The target was an anti-sigma factor from Nocardia.

Target sequence: MGVRVPADHRHLTMLRGITETALLLAEFALDEVTDLQVAIDEVVTGLVDAAIDGSTIACDLTVDRGRVAVCVSGTAGTRDVIDRNGLGWHVIRTITGTPIANIGGFDIMSGGYPVSVEFVRETGDRSR

Starting binder sequence: REITPMPEGLTEAEGFEYMLEVLSKLLGLSEETVLKKLEEEAKAGRFPKEMQKLFDAWVAKLAQ

Co-folded model of the target and the binder:
């Protein structure tokens, strides 16, 4: 299940509210919610910055028994949208541990490169 | 996989109802259960301020 927004900073406030609240309700501790939201923001900002005009960003969250899987996807104008040496990627890796970025070949239909960033985080021992 | 588009032009109370539906689908919980959990977070002071504003508007609408 996910949320789709235009790749535009004006719509990110609602997306941020949704993701932050979902993490709180998934029984993550407040500092874990803050860290995960920073990681999500870094991914989303990077994809928006590289996005083709008129494209959308999709953010999918799957919550299951104290575990969250996040997938942020969009359409980038270049293949080098993910800077693995950049500060943003370092922040994402530090918070999530093992983020996975996928960059597809050029898609003629969209005029860009399909990109996704995925990560999983567990809250430890929780009742649900 | 369903991705819910974010509607434009919603009042704050309508925005809360939309968010409740989205959170219910994301978490796999009933809207009633999600609402109960949101009330607990608000009472504990952990509710995000933007979401609290929407919640307060929704509560005020129900009082009408």
């Amino acid at each position: 299940m996910g949320v789709r927004v235009p790749a535009d900073h004006r719509h990110l406030t609602m997306l941020r509210g949704i993701t932050e609240t979902a993490l709180l309700l998934a029984e993550f501790a407040l500092d874990e919610v803050t860290d995960l939201q920073v990681a999500i923001d870094e991914v989303v900002t990077g994809l928006v910055d590289a996005a083709i005009d008129g494209s959308t960003i999709a953010c999918d969250l799957t919550v299951d028994r104290g575990r969250v899987a996040v997938c942020v996807s969009g359409t980038a104008g270049t293949r080098d949208v993910i800077d693995r040496n950049g500060l943003g990627w370092h922040v994402i890796r530090t918070i999530t541990g093992t983020p996975i970025a996928n960059i597809g070949g050029f898609d003629i239909m969209s005029g860009g490169y399909p990109v996704s960033v995925e990560f999983v985080r567990e809250t430890g021992d929780r009742s649900r | 996989r369903e991705i819910t588009p974010m509607p434009e032009g919603l009042t704050e109370a309508e925005g809360f109802e939309y968010m409740l539906e989205v959170l219910s689908k994301l978490l796999g919980l009933s809207e009633e259960t999600v609402l109960k959990k949101l009330e607990e977070e608000a009472k504990a002071g952990r509710f995000p301020k933007e979401m609290q504003k929407l919640f307060d508007a929704w509560v005020a609408k129900l009082a009408q």

All structures here were modelled, and all effects on binding were predicted from those models rather than measured.

## Mutant 1: position 51

The first mutation was M to A at position 51, in the binder's third helix, where methionine rested against target T21. According to the model, it likely had no effect on binding, and the starting design remained the parent. Alanine only grazed target G17 and T21. Contacts gained elsewhere, including binder L38 moving from target L25 to T21, may have offset the loss.

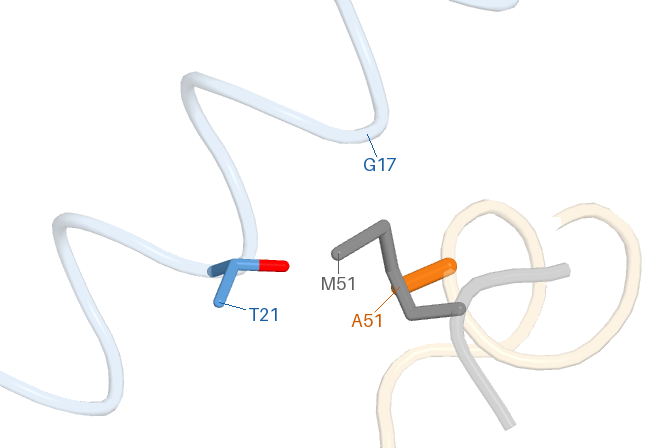
M to A at position 51 beside target G17 and T21, with the old side chain gray, the new one orange and target residues blue. These views use one predicted model apiece and draw its polar contacts as dashes; only those that persist from model to model count as bonds in the text.

## Mutant 2: positions 19 and 44

M to K at position 19 replaced a first-helix residue lying against target M14 and I18, while A to S at position 44 changed one with no lasting target contact. The pair was predicted to disfavor binding and was dropped. The model could not place this binder with confidence. A charge on a hydrophobic patch was a plausible cause, though the mutations were not tested separately.

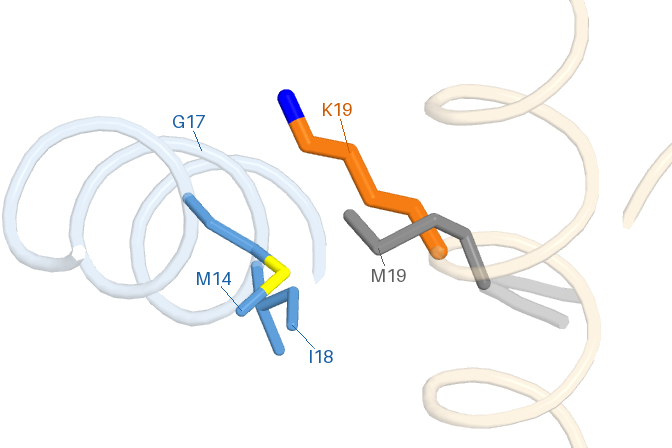
M to K at position 19, with target M14, G17 and I18.

## Mutant 3: position 1

R to S at position 1 removed an arginine that formed a salt bridge with target D60. In the prediction it seemed to help binding greatly, and this mutant became the parent. Serine hydrogen-bonded to the same aspartate, while binder I3 gained target A58 and D60, and binder V22 reached target M1. The shorter side chain may have let the binder's adjoining strand settle closer.

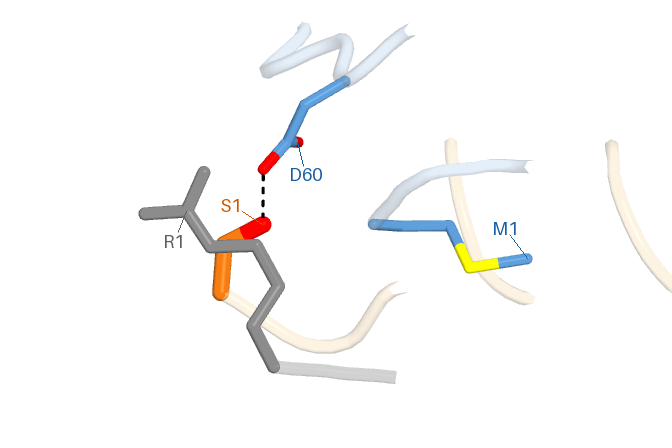
R to S at position 1, with target M1 and D60.

## Mutant 4: position 46

R to V at position 46 altered a loop residue that lay across target L24 and L30. By the model's account, this likely diminished binding severely, so arginine stayed. Valine reached only target L30, and binder E41 also lost target L24. Arginine's long hydrocarbon stem probably covered these leucines in a way that a short, branched side chain could not.

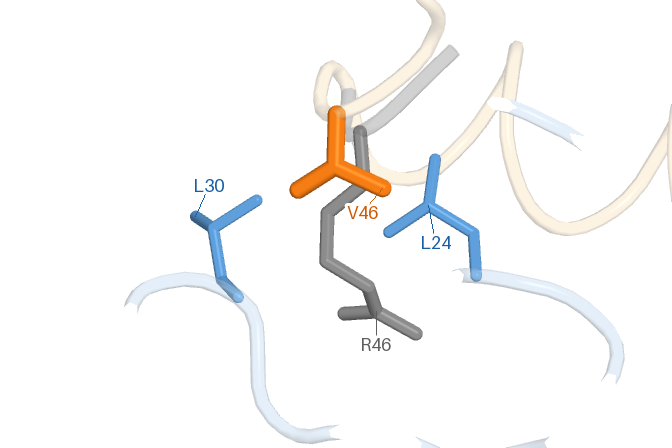
R to V at position 46, with target L24 and L30.

## Mutant 5: positions 2, 18 and 26

This mutant combined E to N at position 2, Y to F at position 18 and L to I at position 26. The glutamate had shared a backbone hydrogen bond with target G2, the tyrosine had touched target M14, and the leucine had met target M1, L61 and V63. Together the mutations favored predicted binding and were carried forward.

Asparagine kept the backbone bond and added target M1, phenylalanine spread over target V3, M14 and I18, and isoleucine lay against target M1 and G2. Losing the hydroxyl may have suited the ring to its nonpolar neighbors, but this mutant alone could not apportion the credit.

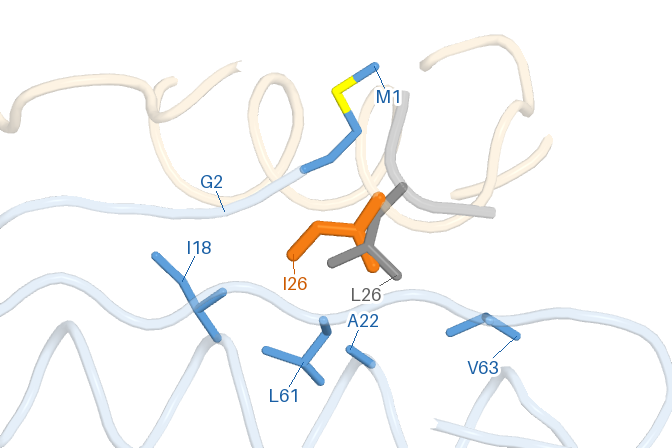
L to I at position 26, with target M1, G2, I18, A22, L61 and V63.

## Mutant 6: positions 18 and 50

F to Y at position 18 came with E to H at position 50. The phenylalanine had covered target V3, M14 and I18, and the glutamate had touched target T13. The combination seemed to hurt modelled binding badly and was discarded. Histidine met target R16 and G17 and hydrogen-bonded to target E20, while tyrosine retained only target M14. The new polar bonds perhaps failed to repay poorer ring packing, although histidine could have carried its own cost.

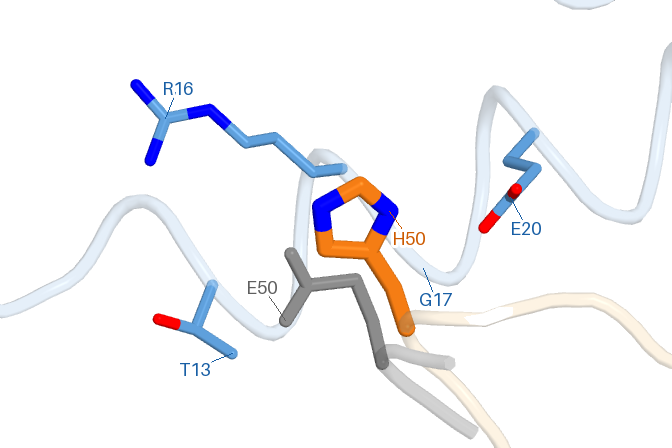
E to H at position 50, with target T13, R16, G17 and E20.

## Mutant 7: positions 38 and 47

L to I at position 38 changed a second-helix contact with target L25, and F to L at position 47 changed a loop residue with no steady partner on the target. The model indicated that the pair likely enhanced binding, and both entered the parent. Isoleucine only brushed target L25, and the new leucine made no lasting target contact, so the contacts did not explain the gain.

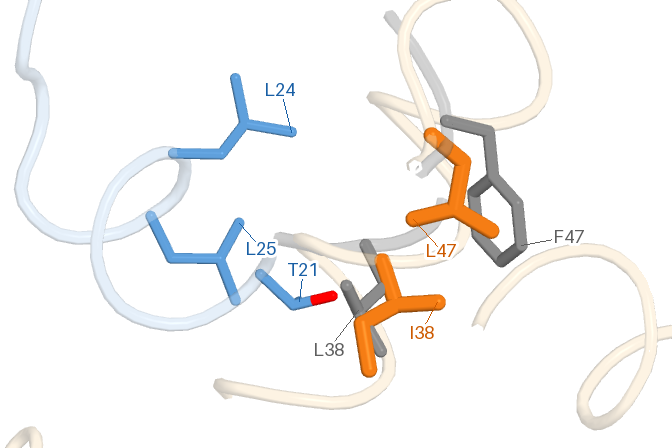
L to I at position 38 and F to L at position 47, with target T21, L24 and L25.

## Mutant 8: positions 1, 27 and 50

The mutations were S to T at position 1, L to H at position 27 and E to L at position 50. Serine had hydrogen-bonded to target D60, leucine had touched target L25, A26 and V63, and glutamate had met target T13. The set was computed to disfavor binding and was not kept.

Threonine lost the hydrogen bond. Histidine kept the old contacts and bonded to the backbone of target A22, and the new leucine added target M14, but binder V22 and L23 both left target I18. These losses, or partial burial of a polar ring, may have outweighed the gains.

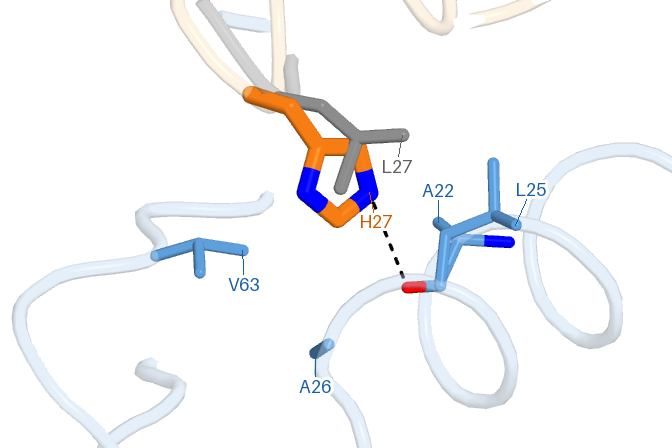
L to H at position 27, with target A22, L25, A26 and V63.

## Mutant 9: position 23

L to F at position 23 enlarged a first-helix residue seated against target I18, T21 and A22. This appeared to hurt predicted binding, and leucine was retained. Phenylalanine kept those neighbors and added target L25, but contacts shifted at binder N2, I3 and M6. The bulkier ring may have disturbed the seating of the binder's N-terminal segment.

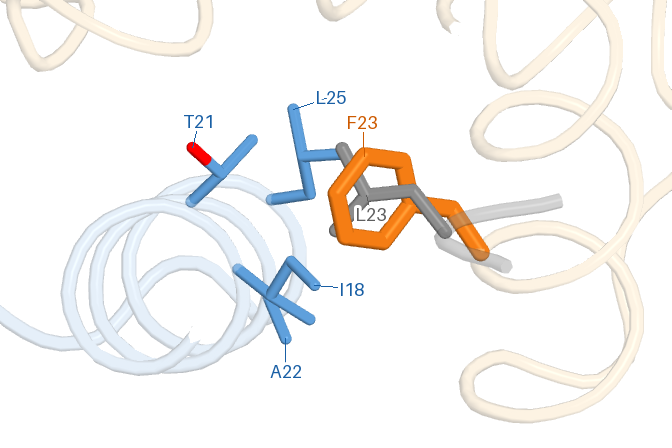
L to F at position 23, with target I18, T21, A22 and L25.

## Mutant 10: positions 19, 38 and 51

M to I at position 19, I to Y at position 38 and M to Q at position 51 came together. Binder M19 had covered target M14, G17 and I18, binder I38 had grazed target L25, and binder M51 had touched target T21. Judging by the model, they likely diminished binding sharply, and the parent stood.

The new isoleucine missed target G17, glutamine moved onto it, and tyrosine took up target T21. Binder L23, E41 and R46 lost contacts with target I18, L24 and L30, respectively, suggesting a broad disturbance that could not be traced to one mutation.

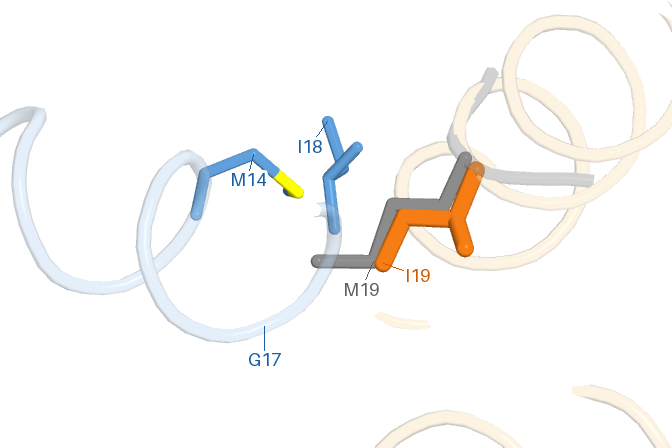
M to I at position 19, with target M14, G17 and I18.

## Mutant 11: position 47

L to Q at position 47 put an amide at a loop site without steady target contact. The mutation was predicted to disfavor binding and was set aside. Glutamine did not engage the target either, leaving the contacts uninformative. Leucine may have supported the shape of the loop between binder R46 and P48.

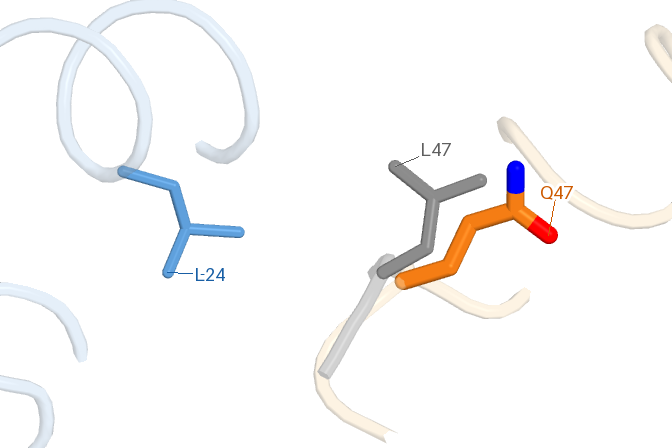
L to Q at position 47, with target L24.

## Mutant 12: positions 18, 22 and 50

This mutant carried F to V at position 18, V to E at position 22 and E to R at position 50. The old residues had touched target V3, I18 and T13, respectively. In the model the trio seemed to hurt binding greatly, and none was kept. The new valine fell out of steady contact, glutamate shifted to target V3, and arginine stayed on target T13. Removing a ring and adding a charge beside it probably spoiled the hydrophobic face of the binder's first helix, though the individual effects were unresolved.

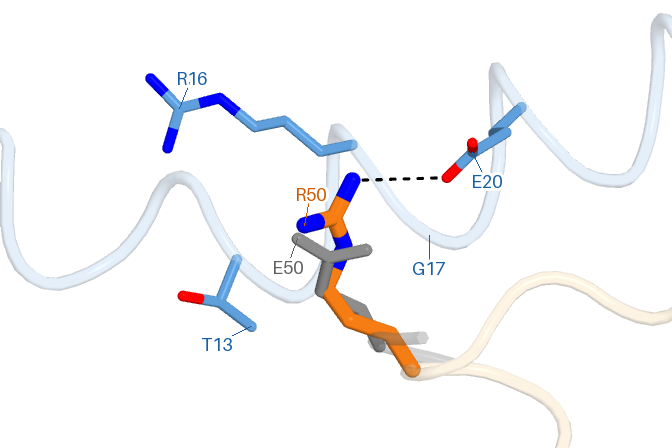
E to R at position 50, with target T13, R16, G17 and E20.

## Mutant 13: position 51

M to A at position 51 was tried on the current parent, where methionine still touched target T21. From what the model showed, it likely enhanced binding, and it was carried forward. Alanine again only skimmed target G17 and T21. Binder F18 gained target I18 and binder L54 gained target M14, while binder M19 left target M14 and G17. The smaller residue may have allowed repacking. Its neutrality in mutant 1 suggested that the benefit depended on the surrounding sequence.

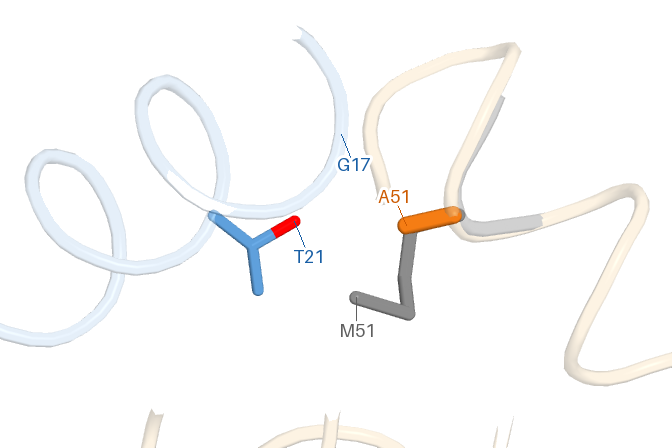
M to A at position 51, with target G17 and T21.

## Mutant 14: position 38

I to L at position 38 restored the starting residue where isoleucine lightly touched target T21 and L25. Its predicted influence on binding was neutral, so the parent kept isoleucine. Leucine sat more fully against target L25, while binder R46 lost target L30. Either isomer apparently served, which pointed to position 47 as the likelier source of the gain in mutant 7.

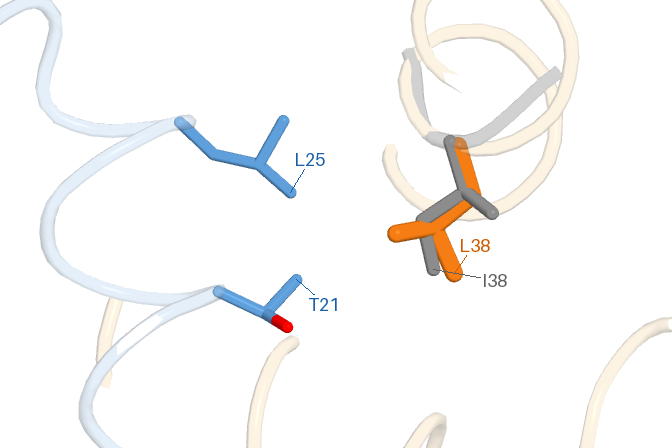
I to L at position 38, with target T21 and L25.

## Mutant 15: position 25

K to T at position 25 shortened a first-helix residue resting on target M1. It seemed not to matter for computed binding, and lysine stayed. Threonine held the same contact, suggesting that neither lysine's length nor its charge was needed.

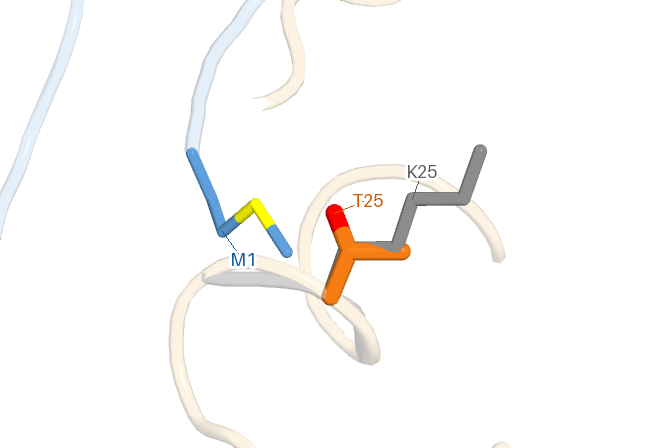
K to T at position 25, with target M1.

## Mutant 16: positions 19, 46 and 47

M to H at position 19 accompanied R to W at position 46 and L to N at position 47. Methionine had touched target I18, arginine had met target L30, and leucine had grazed target T21 and L24. According to the model, the set likely diminished binding greatly, and it was dropped. No reliable bound arrangement emerged. Polar residues at positions 19 and 47 echoed mutants 2 and 11, but tryptophan's bulk could also have contributed.

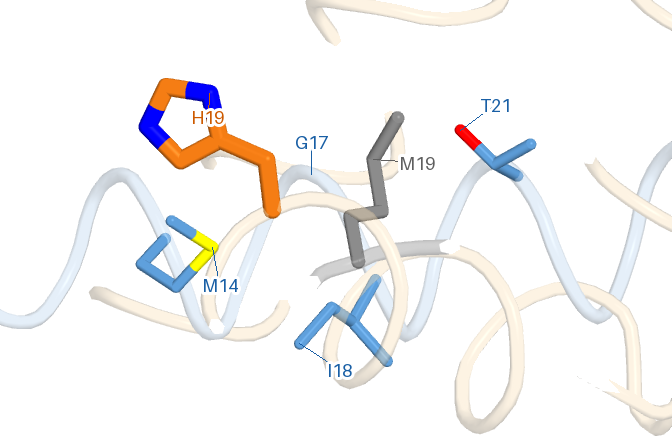
M to H at position 19, laid onto the parent's pose, with target M14, G17, I18 and T21.

## Mutant 17: position 18

F to Y at position 18, this time alone, added a hydroxyl to the ring lying against target V3, M14 and I18. It disfavored predicted binding, and phenylalanine was retained. Tyrosine kept the same neighbors, although binder I26 lost target G2. The cost of placing a hydroxyl among nonpolar groups was a likely reason, consistent with mutants 5 and 6.

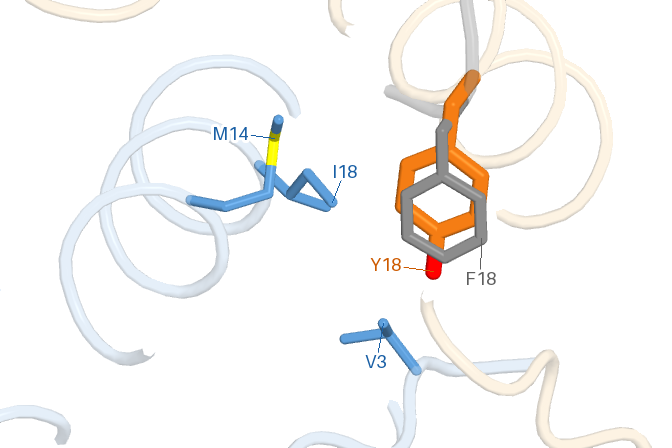
F to Y at position 18, with target V3, M14 and I18.

## The final design and the target's preferences

Mutant 13 was the best design overall, with a confidently modelled interface and far better predicted binding than the start. It carried R to S at position 1, E to N at position 2, Y to F at position 18, L to I at position 26, L to I at position 38, F to L at position 47 and M to A at position 51.

Final binder sequence: SNITPMPEGLTEAEGFEFMLEVLSKILGLSEETVLKKIEEEAKAGRLPKEAQKLFDAWVAKLAQ

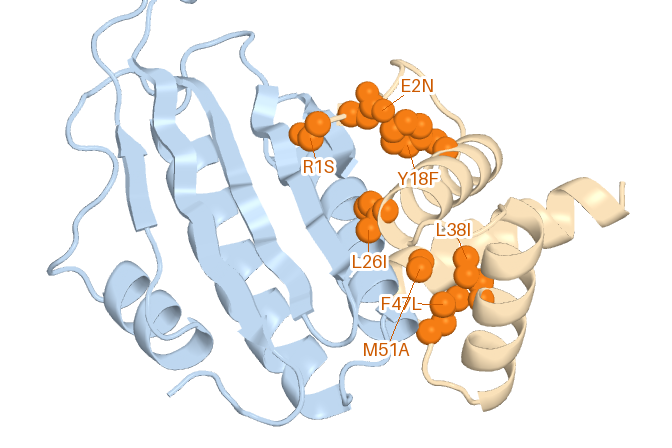
The final complex, with the target pale blue, the binder pale orange and side chains differing from the start as orange spheres.

The predictions favored a binder whose positions 2, 4 and 6 paired with the backbone of target G2 and R4, with a small hydrogen-bonding serine at position 1 beside target D60. Along the first helix they favored a nonpolar face covering target M1, V3, M14, I18, A22 and L25: phenylalanine at position 18, methionine at 19, and aliphatic residues at 22, 23, 26 and 27. Near target L24 and L30, they preferred a long arginine at binder position 46 and leucine at 47. Alanine at 51 helped only in the later background, while position 25 accepted lysine or threonine and position 38 leucine or isoleucine.

The predictions argued against tyrosine at binder position 18, phenylalanine at 23, valine at 46 and glutamine at 47. Less certainly, since the evidence came from combined mutations, they also favored keeping charged and polar side chains away from positions 19, 22 and 27.